Side-chain changes in a minibinder against acetoin dehydrogenase

The target is acetoin dehydrogenase from Nocardia.

Target sequence: MTIFGREAKVGEPDFYAGRVVALTGAGSGIGRELAIELNRRGAHLALAGRHDQSLRETQKLCTASGDVEVFQVDVCDRAAVADYAAGTVDRFGRCDVVLANAGILHVGGVESTSHEDFDTVMGINFGGMVNSVKAFLPHLLSAGQPARIATVSSALGLIGAAEHAPYCASKFAMRGFTESLRAELAPTNVAVTAVYPGGVRTSIARTALLAPDVDRREVVTRFEEQVARTGADEAAHIILAGVAQGRAQVLIGADAWLAGLAARVAGPHFGRIIKLVSKL

Starting binder: MTPFEELFLEQLRMQAKAINKLQKTKDPEGMRREIEKIKKIGRRKIKELIKKYGNTEEAREFKRLIEQFNELLRELVEEEAKYIAEEREARGLR

Predicted complex (target, then binder):
Amino acid sequence: MTIFGREAKVGEPDFYAGRVVALTGAGSGIGRELAIELNRRGAHLALAGRHDQSLRETQKLCTASGDVEVFQVDVCDRAAVADYAAGTVDRFGRCDVVLANAGILHVGGVESTSHEDFDTVMGINFGGMVNSVKAFLPHLLSAGQPARIATVSSALGLIGAAEHAPYCASKFAMRGFTESLRAELAPTNVAVTAVYPGGVRTSIARTALLAPDVDRREVVTRFEEQVARTGADEAAHIILAGVAQGRAQVLIGADAWLAGLAARVAGPHFGRIIKLVSKL
Amino acid sequence: MTPFEELFLEQLRMQAKAINKLQKTKDPEGMRREIEKIKKIGRRKIKELIKKYGNTEEAREFKRLIEQFNELLRELVEEEAKYIAEEREARGLR
Repeated sequence: MTIFGREAKVGEPDFYAGRVVALTGAGSGIGRELAIELNRRGAHLALAGRHDQSLRETQKLCTASGDVEVFQVDVCDRAAVADYAAGTVDRFGRCDVVLANAGILHVGGVESTSHEDFDTVMGINFGGMVNSVKAFLPHLLSAGQPARIATVSSALGLIGAAEHAPYCASKFAMRGFTESLRAELAPTNVAVTAVYPGGVRTSIARTALLAPDVDRREVVTRFEEQVARTGADEAAHIILAGVAQGRAQVLIGADAWLAGLAARVAGPHFGRIIKLVSKL
Repeated sequence: MTPFEELFLEQLRMQAKAINKLQKTKDPEGMRREIEKIKKIGRRKIKELIKKYGNTEEAREFKRLIEQFNELLRELVEEEAKYIAEEREARGLR
């Protein structure tokens, strides 16, 4: 099989076996489930996140033979991200896959949302992804074998929803960066995947930034009872399959698929279409 | 919501159920059959609504939207089917 960067045969190792994977946002949710599944497949992991205890909990759950190293890193800190990339290469000799998964949710109307919260959401979701990709890119390009970049956006990186403007802006920005990078890297050994999860059962709503007039209990209840319909382990399997295949896009859950269709049908009816899609 | 908006939401709900099933079962042929079923239901019900409320500008626009969504979904399903086939081929080589 000669699809760009992919080799597969029965009785041979999985694509991830023996590969070195740098994963941000690894302490919980989709990131934790990615780490567990990658470890099971024989990957070596450089796990990054802001909270050392959460990362070590993820590390403890990685019970297969692949090596797992933990890096306490704020993705907004360029020097720390540079040290993370250097440390990964020092520990493992290479990097083959970067999964830029760190992110934070925000809920609030534009009027009540502070400039500081706008900057924070953009800095973490978009800036942090750029910092991570740029720090690892030279190592991916020089790997001498198929390499991968995945950016974890959102269905709200495909359509805008009311009271989510900072989050949507950051996730749309990730899409633009990722598509541009994929086109740029097309002649290379590096395939770039944009991941668009719909509602996935994680704690993201519990740790969201909220405008002052937003009730956290209402946000968490709505998310956990109505929005989050895909298991985090299921999302991880879908991501890893698409990334190994070098897919341009990975859509997780029907809400993400239908958001993508709505985005392509935009026109004079965009507002009505988005309103109806949001009722799923 | 208008009756045309209600029909479009019904179509979206059927599509969502079919998409979730495709992602779990990896059965693109079953999904193709579901899309044809969804298209038939949409065509029948839009005709009924046009008879009842007239061939208004809203009716023409929602007919177009239903058709566009179903065709774009079909295109996404064919892309997914290629990746499912590639995955099976990779695992089936001996």

All structures and binding outcomes here are computed predictions, not laboratory measurements.

1. What do L73E and E80K do in the binder's third helix? L73 rests on target W257 and L261, while E80 touches W257 and forms a salt bridge with target R247. The mutant is computed to be strongly unfavorable. Neither new residue holds a steady contact, plausibly because one brings charge to a greasy patch and the other reverses a paired charge.

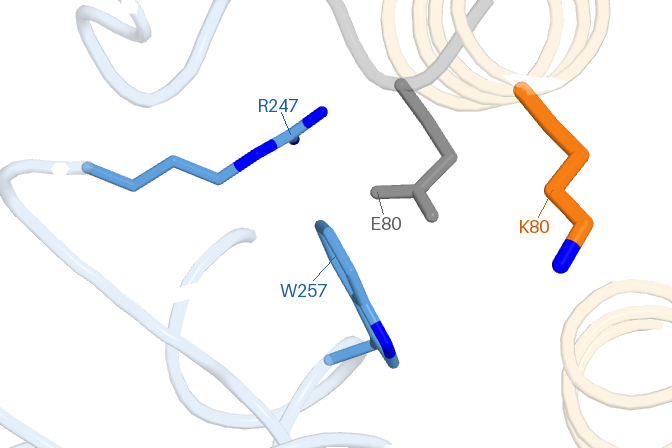
E80K beside target R247 and W257, with the old side chain gray, the new one orange and target residues blue. Here and below, any dashes link polar atoms that lie close in one sampled model; some don't hold up in repeat predictions, and the text doesn't count them.

2. How do R13L and A90I fare? Binder R13 grazes target K279 and L280, and A90 has no lasting contact. The pair is computed to be unfavorable. L13 settles against target L280 and I90 stays free, so the contacts don't explain the loss.

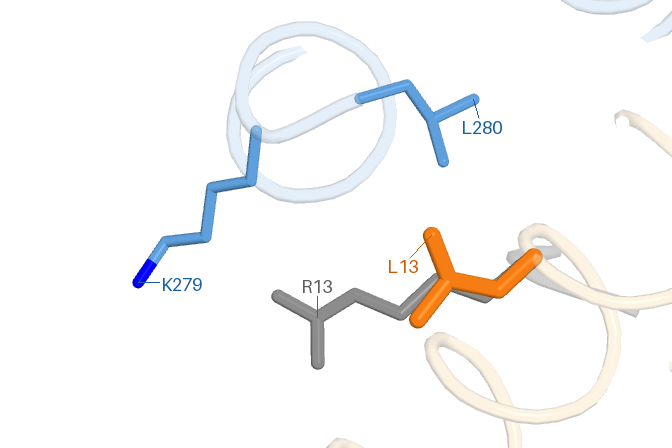
R13L with target K279 and L280.

3. What about I19A with Y83N? Binder I19 sits against target A254, W257 and L258, and Y83 against target Q245 and R247. The prediction is strongly unfavorable. The binder shifts, A19 keeps only W257, and N83 just brushes R247. Both smaller side chains probably give up useful packing.

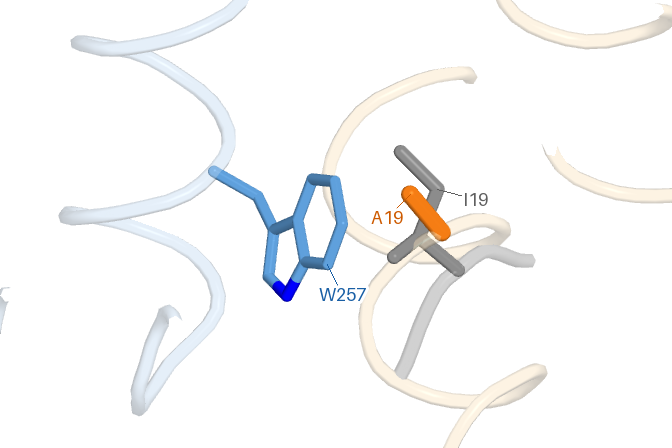
I19A near target W257, with the old binder laid onto the new pose.

4. What happens when Q23E accompanies E80K? Binder Q23 hydrogen-bonds to the target backbone at L251 and G253, and E80 pairs with target R247. This too is computed to be strongly unfavorable. In a shifted pose, E23 lies near target E234 and K80 meets target F4. Charge repulsion and the lost salt bridge may both contribute.

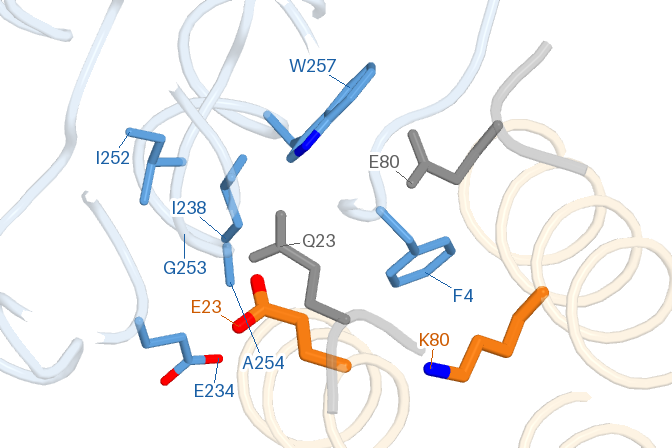
Q23E and E80K among target residues including F4, E234 and W257.

5. How does the binder take R13K and L73D? R13 skims target K279 and L280, while L73 covers target W257 and L261. The computed effect is unfavorable. K13 hardly reaches L280 and D73 retains only L261, again suggesting that an acid suits this hydrophobic patch poorly.

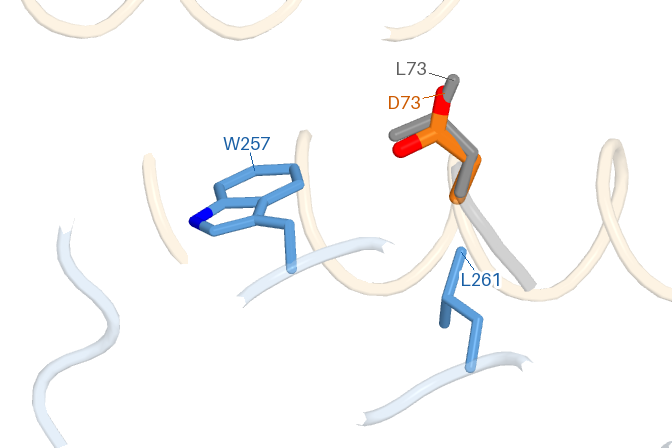
L73D with target W257 and L261.

6. What does E58R do alone? Binder E58 forms a salt bridge with target R272. The substitution is computed to be unfavorable. R58 puts a positive charge beside R272, likely turning attraction into repulsion.

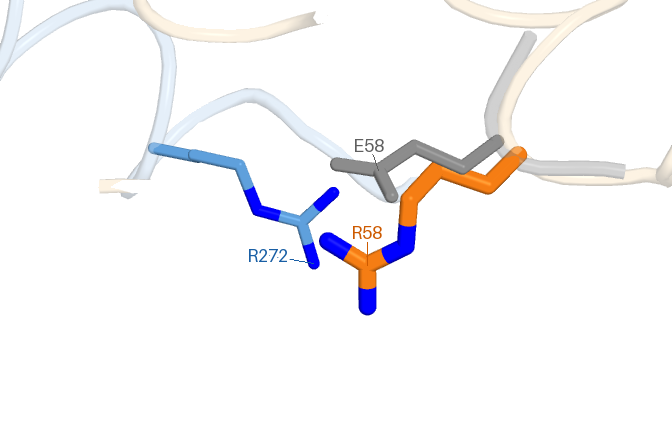
E58R beside target R272.

7. Does G92R matter? G92, near the binder's C-terminus, has no stable target contact. The mutant is computed to be about neutral, so the starting binder remains the working design. The arginine finds no steady partner either, which probably explains why.

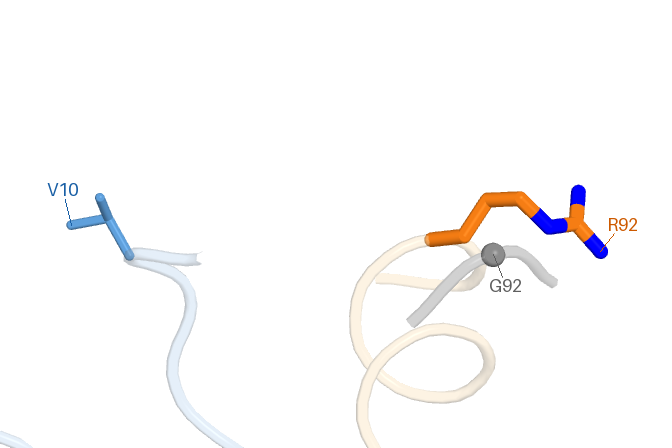
G92R with target V10.

8. What follows from L22V and Q23N in the first helix? Binder L22 grazes target W257, and Q23 bonds to the target backbone. Together they are computed to be strongly unfavorable. V22 loses contact, N23 only brushes W257, and binder N20 loses its hydrogen bond to target A254. The shorter side chains may simply lack reach.

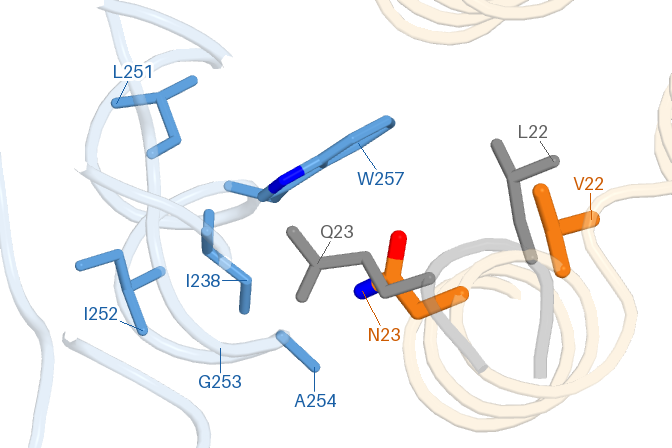
Q23N and L22V near target residues including L251, G253 and W257.

9. And Q23M with F69H? Binder Q23 bonds to target L251 and G253, while F69 nestles among target L261, A262, V265 and I273. Predicted binding is essentially unchanged, and neither substitution is kept. M23 gives up the backbone bonds, while H69 touches L261 and hydrogen-bonds to the backbone of A262. Either new contacts compensate, or Q23's bonds are dispensable.

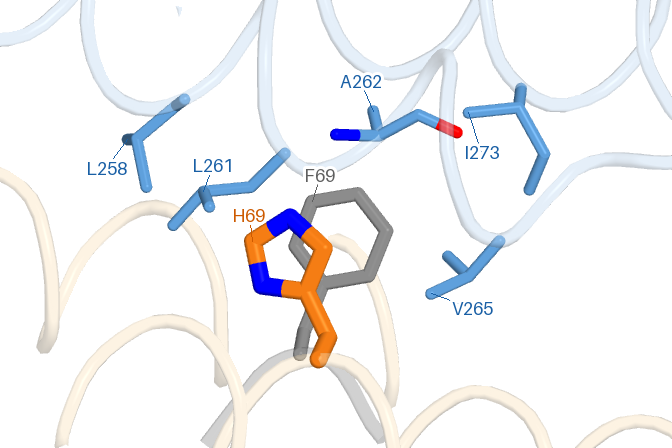
F69H among target L258, L261, A262, V265 and I273.

10. Where do F8Y and I19M lead? Binder F8 leans on target L276, and I19 on target A254, W257 and L258. The mutant is computed to be unfavorable. The binder moves, Y8 hydrogen-bonds to the target backbone at V265, and M19 keeps only W257. Alanine lost the same contacts, hinting that isoleucine's branched shape matters.

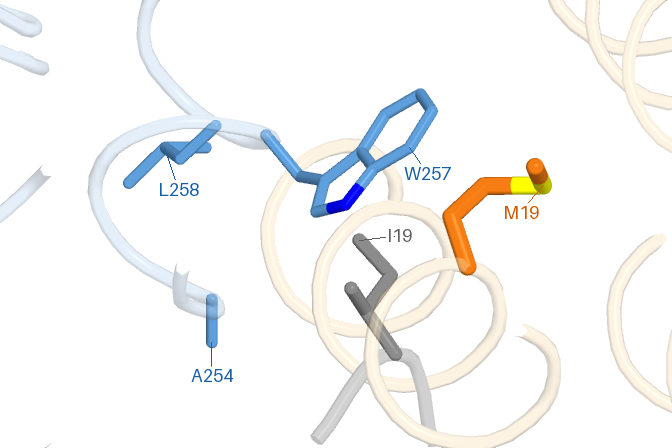
I19M with target A254, W257 and L258.

11. What comes of pairing E5D with G92R? Binder E5 bridges to target R272 and lies against target L276, while G92 has no partner. This combination is computed to be favorable and becomes the working design. D5 keeps both partners, binder T2 gains a hydrogen bond to R272, and R92 stays free. Since G92R alone was neutral, the shorter acid probably deserves the credit.

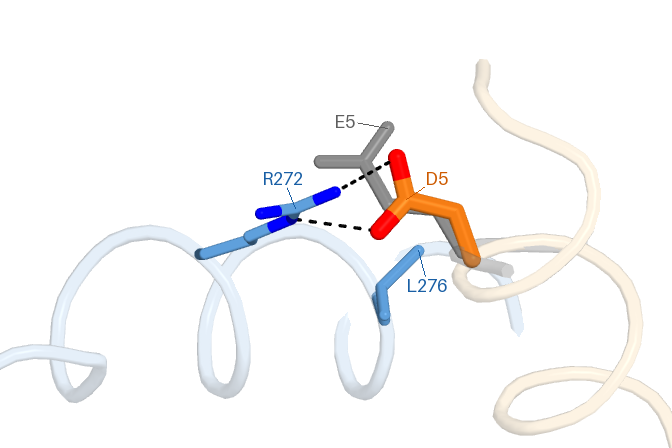
E5D with target R272 and L276.

12. How do L22F and F62M compare with that? Binder L22 only just reaches target W257, and F62 rests on target R272. The prediction is favorable, and both are carried forward. M62 still meets R272, while F22 and binder Q23 now press against W257. Fuller packing around the tryptophan is a plausible cause, though neither substitution is tested alone.

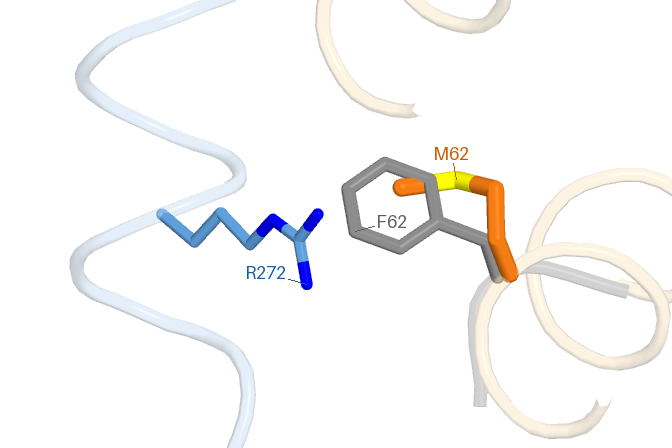
F62M beside target R272.

13. What if F69H comes with R94Y? Binder F69 covers the hydrophobic patch around target A262, and R94 touches target P13 and forms a salt bridge with target D14. The result is computed to be unfavorable. H69 contacts only target L261 and Y94 has no steady partner, so either loss could be responsible.

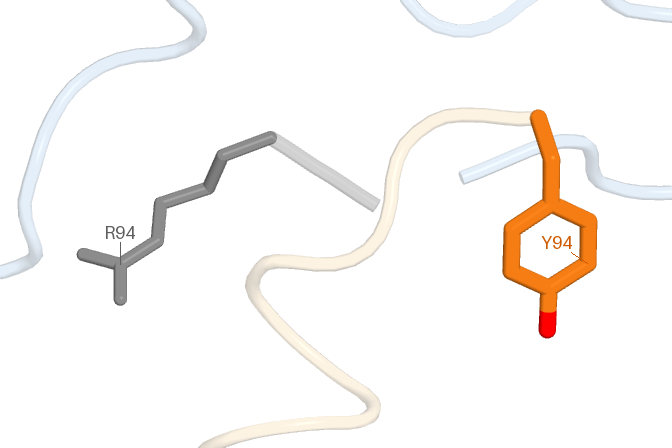
R94Y, with the old binder laid onto the new pose and no target residue close enough to draw.

14. What is the effect of L76K? Binder L76 lies against target W257 and L261. Computed to be favorable, the substitution joins the working design. K76 keeps W257, perhaps through its long hydrocarbon stem, but loses L261 and sits near positively charged target R247. These contacts leave the gain unexplained.

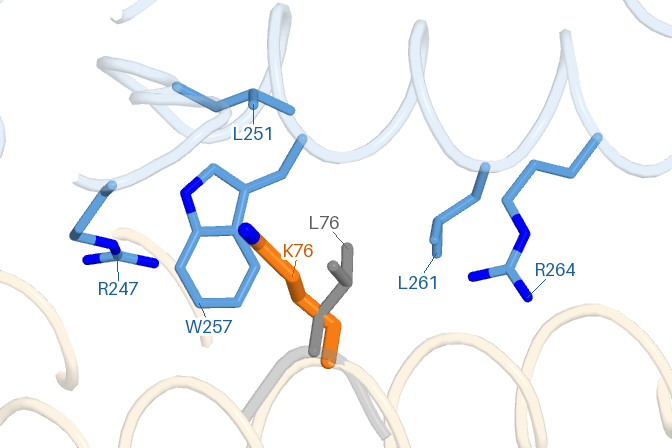
L76K among target R247, L251, W257, L261 and R264.

15. What do D5M and L72W change? Binder D5 pairs with target R272 and touches target L276, while L72 meets target L261 and R264. The computed outcome is unfavorable. W72 adds target V265, but M5 merely grazes its neighbors. Losing the salt bridge may outweigh the extra packing.

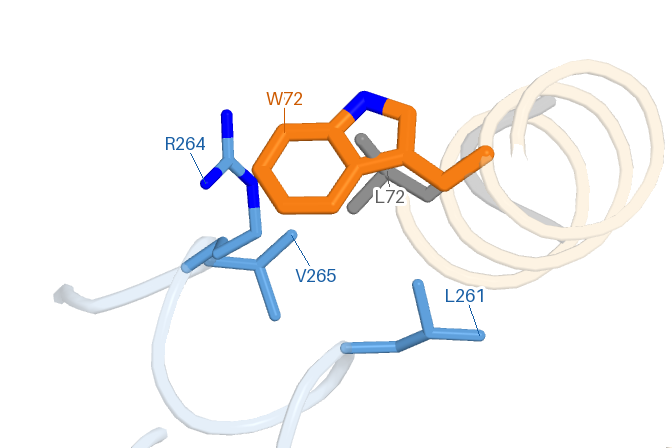
L72W with target L261, R264 and V265.

16. How do K76Y and Y83F play out? Binder K76 touches target W257, and Y83 lies along target Q245 and R247. The mutant is computed to be unfavorable and is not kept. F83 preserves the tyrosine's contacts, and Y76 spreads over target L251, W257 and L261. Binder E80 loses touch with W257, possibly through crowding, but the cause is unclear.

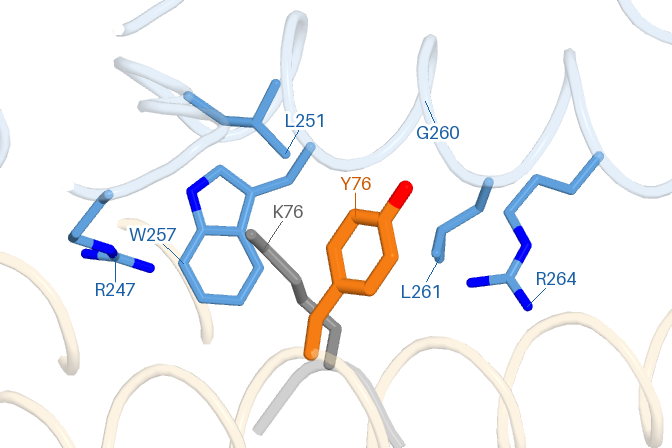
K76Y among target residues including L251, W257 and L261.

The best design carries E5D, L22F, F62M, L76K and G92R. It is computed to be far more favorable than the start, with a confidently predicted interface.

Final binder: MTPFDELFLEQLRMQAKAINKFQKTKDPEGMRREIEKIKKIGRRKIKELIKKYGNTEEAREMKRLIEQFNELLREKVEEEAKYIAEEREARRLR

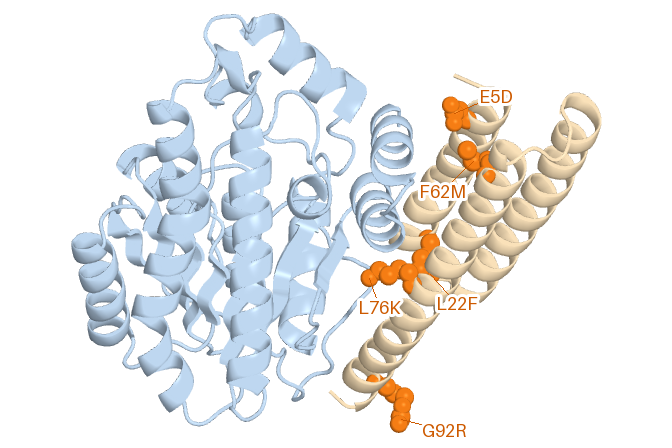
The final complex, with the target pale blue, the binder pale orange and side chains that differ from the start as orange spheres.

The predictions favor a binder whose first and third helices cover the target's hydrophobic stretch from W257 to L280. Binder F8, L12, I19, F69, L72 and L73 supply that surface, with an aromatic residue at position 22 beside target W257 and another at 83 along target Q245 and R247. Glutamine at binder position 23 reaches the target backbone, although methionine is tolerated alongside F69H.

Around this core, the predictions favor acids facing the target's arginines: binder D5 and E58 at R272, and binder E80 at R247. Lysine is preferred to leucine at binder position 76 despite the nearby positive charge. The changes to avoid, mostly inferred from paired substitutions, are removing or reversing those acids, putting an acid at 73, replacing I19, and shortening 22 and 23 together. Extra packing from a bulkier side chain does not guarantee better predicted binding.